# Tuning a minibinder against an ArsR-type helix-turn-helix protein

The binder covered a largely helical surface of an HTH arsR-type domain-containing protein from Alphaproteobacteria. That surface combined leucines and alanines near the target's N-terminus, a hydrophobic stretch near its C-terminus, and a few polar and charged side chains. The 75-residue minibinder lay across it with helices 2 and 3.

Target sequence: MALADPQGAAALGARAEQVAAVLTELSNPRRLMILCLLAEGERSVGALQDALGLGQSALSQHLARLRSAGMVATRRDGTSVHYRIADPETAKVMMALHDVFCGPESAA

Starting binder: PNALDRIFERLLRKYPSPKHNRAIRFYYRVAREVVKALAADEGLSADEVAEVLAEEVEEGFRRVVAEALDDADDD

All structures and outcomes here were computed, and none was measured in an assay. Each round made substitutions in the current lead, the best binder so far, and was compared with it.

## Helix 2 and its neighbors

Round 1 introduced A37L and R62E. The binder's A37 had only grazed target A96, and its R62 had no lasting contact. With both present, the binder's hold was predicted to tighten, and this variant became the current lead. L37 packed against target K92, V93 and A96, while E62 stayed out of contact. Elsewhere, binder V30 and A31 met target L23, and binder E67 paired with target R65. Leucine plausibly filled space that alanine had left open, though the two substitutions were not separated.

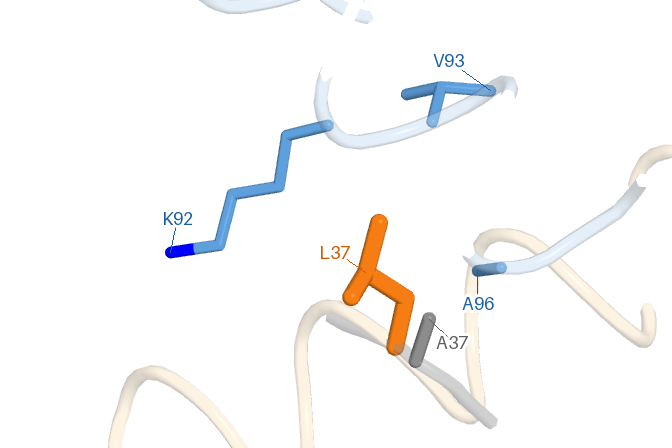
A37L, with the old side chain in gray, the new one in orange, and target K92, V93 and A96 in blue. Only one of the repeated predictions is pictured each time, with dashes for its possible hydrogen bonds; a bond that most other predictions lack is treated as absent in the text.

Round 2 combined V30P and V64I. V30 had rested on target L23 and F101, and V64 had brushed target T24 and S27. The prediction was that the pair greatly weakened binding. P30 kept both partners and added target L97, and I64 packed against T24 and S27, so the contacts did not explain the loss. Proline lacks a backbone NH and may have strained helix 2.

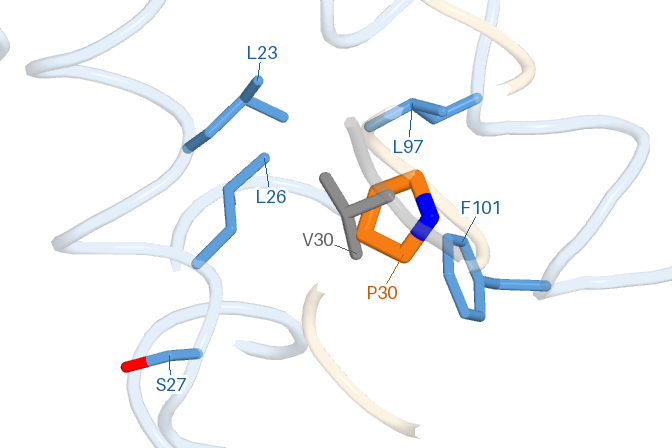
V30P beside target L23, L97 and F101.

Round 3 made A31L and E42K. A31 had touched target L23, and E42 had formed a salt bridge with target R15. Set against the current lead, modelled affinity came out far behind. L31 still met L23, but binder V30 no longer did, and K42 put a positive charge near R15. Repulsion and crowding could both have contributed.

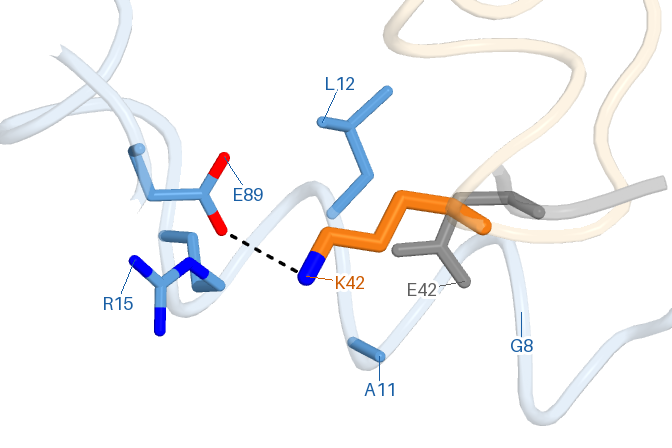
E42K near target L12 and R15.

Round 4 paired E42D with G60A. E42 had bridged to target R15, and G60 had scarcely reached target T24. The computed effect on binding was strongly unfavorable. D42 kept the salt bridge and A60 grazed target S27, while binder F26 lost target S27 and N28 and binder V30 lost target L23. Keeping the charge was not enough, perhaps because the shorter acid or the added methyl changed how the helices sat.

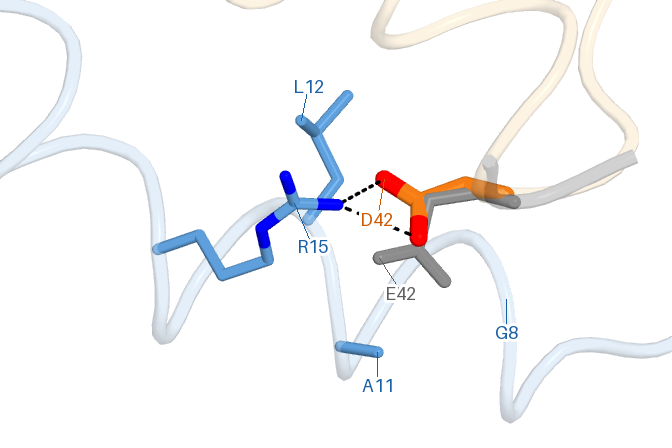
E42D with target G8, A11, L12 and R15.

Round 5 tried L37W alone, replacing the leucine that lay on target K92, V93 and A96. With this substitution, predicted affinity was roughly preserved, and the current lead stayed. W37 covered the same residues, while binder V30 moved from target L23 to L26. The site apparently had room for a large ring but offered no net reward for it.

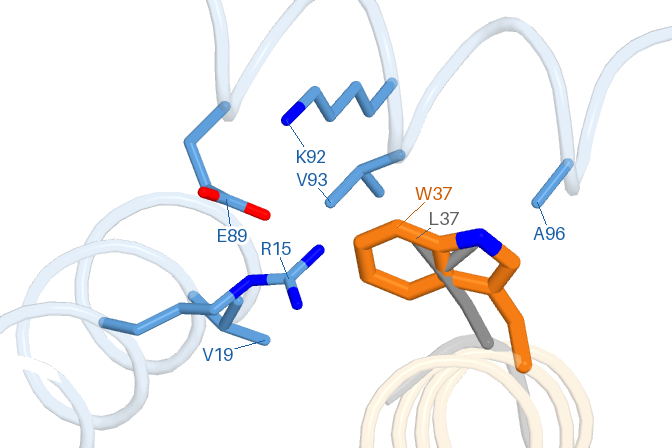
L37W against target K92, V93 and A96.

Round 6 made V30M and L37Y. V30 had packed against target L23 and F101, and L37 against target K92, V93 and A96. With both in place, the binder's hold was expected to loosen. M30 traded L23 for target L26. Y37 hydrogen-bonded to target R15 and E89 but packed only on A96, and binder D41 lost its salt bridge to K92. The new polar contacts may not have repaid the lost packing.

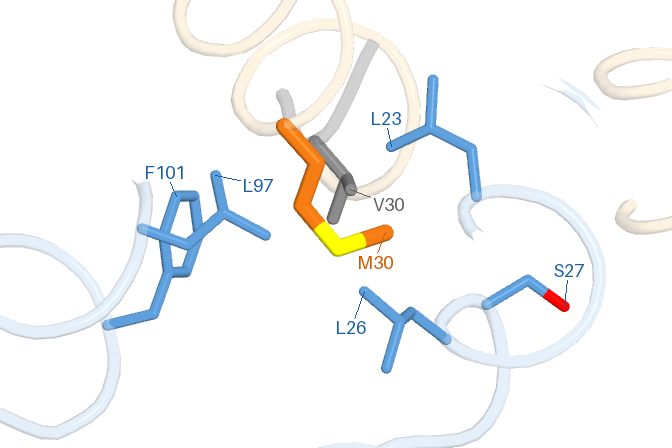
V30M among target L23, L26 and F101.

Round 7 introduced F26K and Y27F. F26 had spread over target S27, N28, P29 and L32, and Y27 had lain on target L23 and S27. The pair was predicted to weaken binding sharply. F27 kept the tyrosine's partners, whereas K26 hardly reached L32. Losing the broad aromatic face at position 26 seemed the likelier cause.

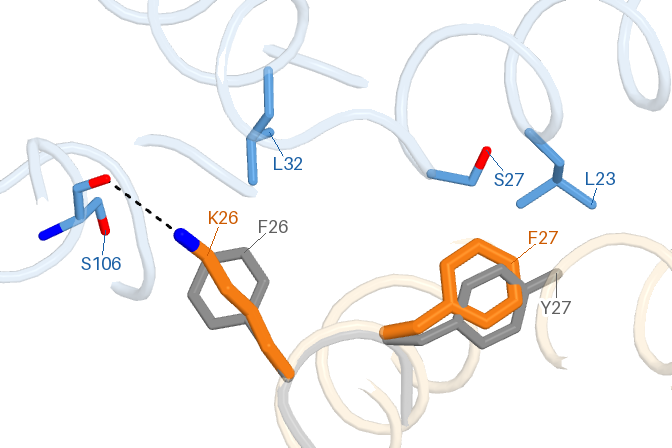
F26K and Y27F near target L23, S27 and L32, with the old binder laid onto the new pose.

## The turn between helices 2 and 3, and its flanks

Round 8 combined L44I and V64L. L44, in the binder's loop, had sat on target G8 and L12, and V64 had lightly touched target T24 and S27. The variant's computed affinity fell behind the current lead's. I44 only skimmed L12, L64 packed on S27, and binder R63 left T24. Isoleucine branches closer to the backbone than leucine and may have lacked the reach this loop needed.

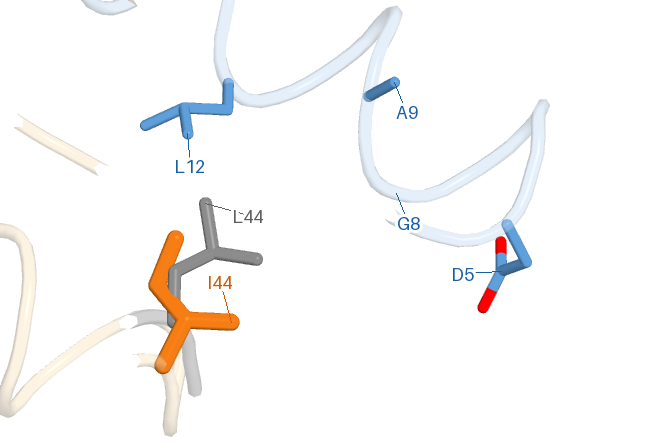
L44I beside target G8, A9 and L12.

Round 9 made E42H alone, replacing the glutamate that paired with target R15. Its predicted effect on binding was favorable, and the variant became the current lead. H42 hydrogen-bonded to target R15 and the backbone of G8, and packed against G8, A11, L12 and R15. The ring probably suited this partly nonpolar spot because it offered both a flat packing surface and polar nitrogens, a combination that glutamate, aspartate and lysine lacked.

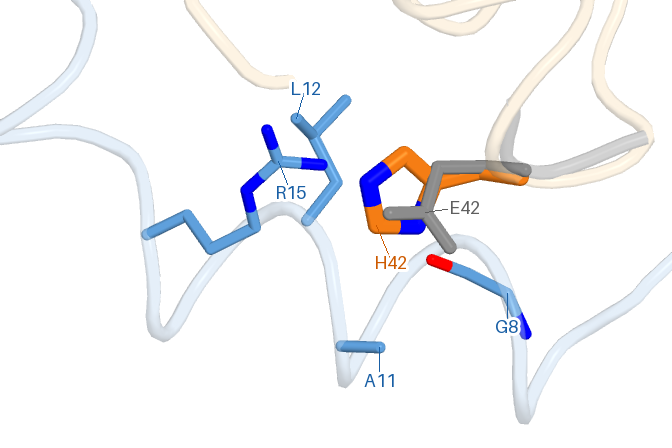
E42H with target G8, A11, L12 and R15.

Round 10 paired A31N with L37I. A31 had touched target L23, and L37 had covered target K92, V93 and A96. Where both were made, modelled affinity dropped steeply. N31 stayed on L23, but binder V30 lost it, and I37 no longer reached K92. A polar amide beside a leucine may have been costly, as may an extra β-branched residue in the helix.

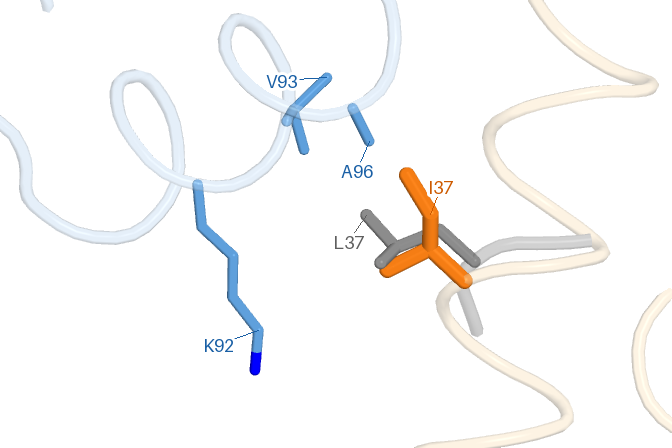
L37I against target K92, V93 and A96.

## Helix 3 and the binder's tail

Round 11 introduced V49L and E67D. V49 had packed on target L12, while E67 had hydrogen-bonded to target N28 and formed salt bridges with target R31 and R65. With the pair present, the predicted hold loosened greatly. The binder shifted its pose, leaving L49 grazing target V19 and D67 grazing target S27 and N28. Aspartate was probably too short to maintain the polar network, though the larger leucine could also have driven the shift.

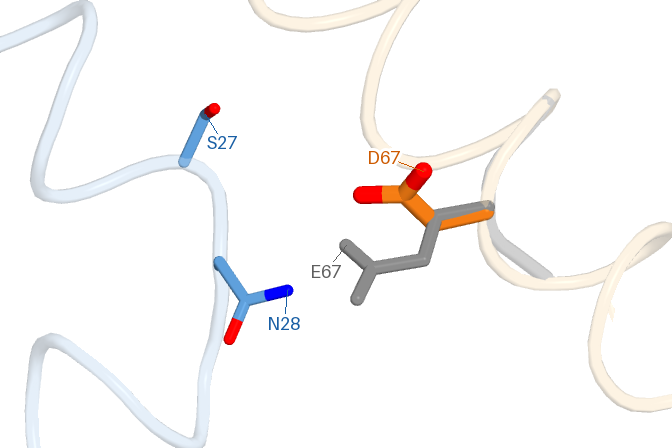
E67D near target S27 and N28, with the old binder laid onto the new pose.

Round 12 made D70A and D71E. Neither aspartate had a persistent target contact in the current lead. The prediction was that the pair strengthened binding, and both were carried forward in a new current lead. A70 remained out of contact, while E71 hydrogen-bonded to target N28. Glutamate's extra reach may have helped, as may alanine's preference for a helix.

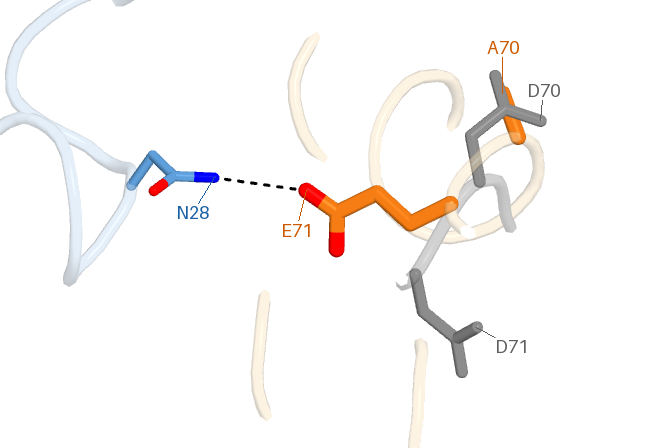
D71E and D70A, with target N28.

## The face toward target L23 and the C-terminal helix

Round 13 combined V30A and L37Y. V30 had contacted target L23 and F101, and L37 now rested on target V93 and A96. Predicted affinity trailed the current lead's by a wide margin. A30 kept only F101. Y37 hydrogen-bonded to target R15 and packed on K92, V93 and A96, but binder D41 lost its salt bridge to K92. Alanine was likely too small to span L23 and F101, and tyrosine may have disturbed the nearby charges.

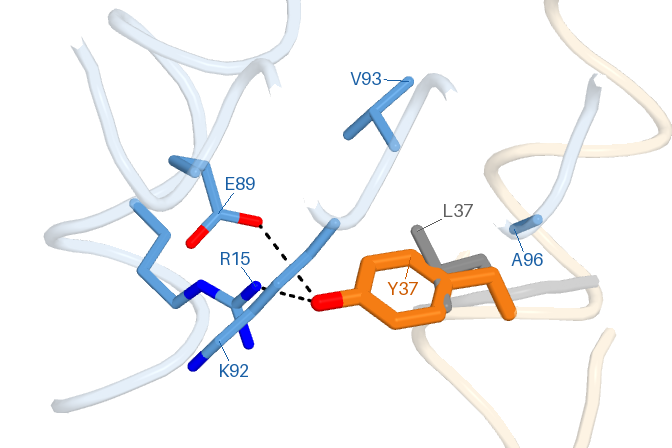
L37Y with target R15, K92, V93 and A96.

Round 14 made F26T and V30N. F26 had covered target S27, N28, P29 and L32, and V30 had linked target L23 and F101. The modelled effect on binding was heavily unfavorable. T26 retained only S27 and N30 only F101, and binder D41 lost its bridge to target R15. Both replacements were more polar, which presumably left the target's nonpolar surface poorly covered.

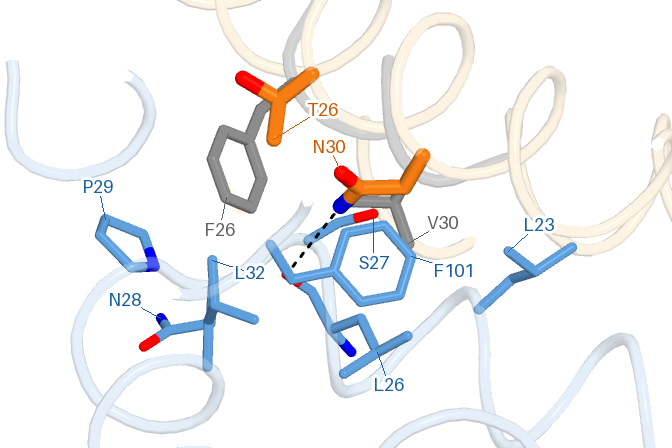
V30N and F26T near target L23, S27, P29, L32 and F101.

Round 15 introduced A31E and E33R. A31 had sat against target L23, and E33 along target L97, V100 and F101. With these substitutions, computed affinity fell a long way. R33 gained a salt bridge to target D99 and a hydrogen bond to the backbone of target A96, but gave up F101. E31 hardly touched L23, and binder V30 lost it. A charge beside that leucine may have cost more than the new bonds returned.

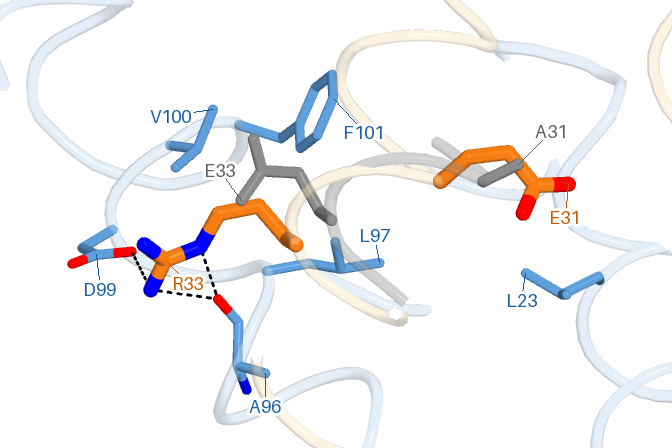
E33R and A31E with target L23, A96, L97, D99 and V100.

Round 16 paired L37Y with L44S. L37 had packed on target V93 and A96, and L44 on target G8, A9 and L12. With both present, the binder's hold was predicted to slacken greatly. Y37 hydrogen-bonded to target R15 and E89 and packed broadly, but S44 barely met L12, and binder H42 lost its hydrogen bond to R15. Serine probably left L12 exposed, and tyrosine may have competed for R15.

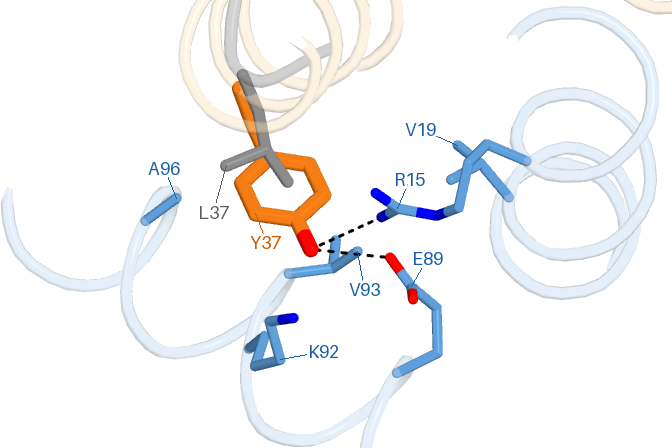
L37Y beside target R15, E89, K92, V93 and A96.

## What this surface asked of a binder

The best design overall came from round 12 and carried A37L, R62E, E42H, D70A and D71E. Its predicted binding was far better than the starting binder's, and its interface was modelled with confidence.

Final binder: PNALDRIFERLLRKYPSPKHNRAIRFYYRVAREVVKLLAADHGLSADEVAEVLAEEVEEGFERVVAEALAEADDD

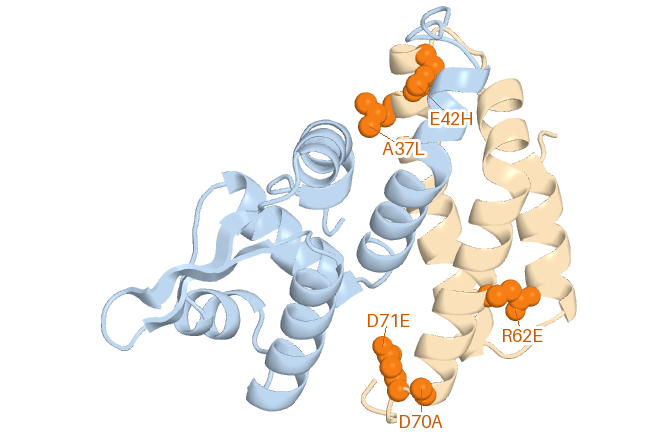
The whole final complex, with the target in pale blue, the binder in pale orange, and side chains that differ from the start as orange spheres.

The predictions favored well-fitted nonpolar cover from the binder: aromatic F26 over target P29 and L32, V30 between target L23 and F101, small A31 beside L23, and L44 on target L12. Leucine suited position 37, over target V93 and A96, and tryptophan did about as well. Around that core, they favored H42 for packing and hydrogen bonding near target L12 and R15, and long acidic side chains, with E67 reaching target R31 and R65 and both E67 and E71 reaching target N28.

The predictions disfavored variants with proline in helix 2, smaller or more polar residues at binder positions 26, 30 and 44, anything larger than alanine at 31, lysine or aspartate at 42, or aspartate at 67. Tyrosine at 37 appeared only in losing variants, despite its added hydrogen bonds. All of these came in pairs of substitutions, so each caution remained an inference, and only H42 was shown on its own to improve predicted binding.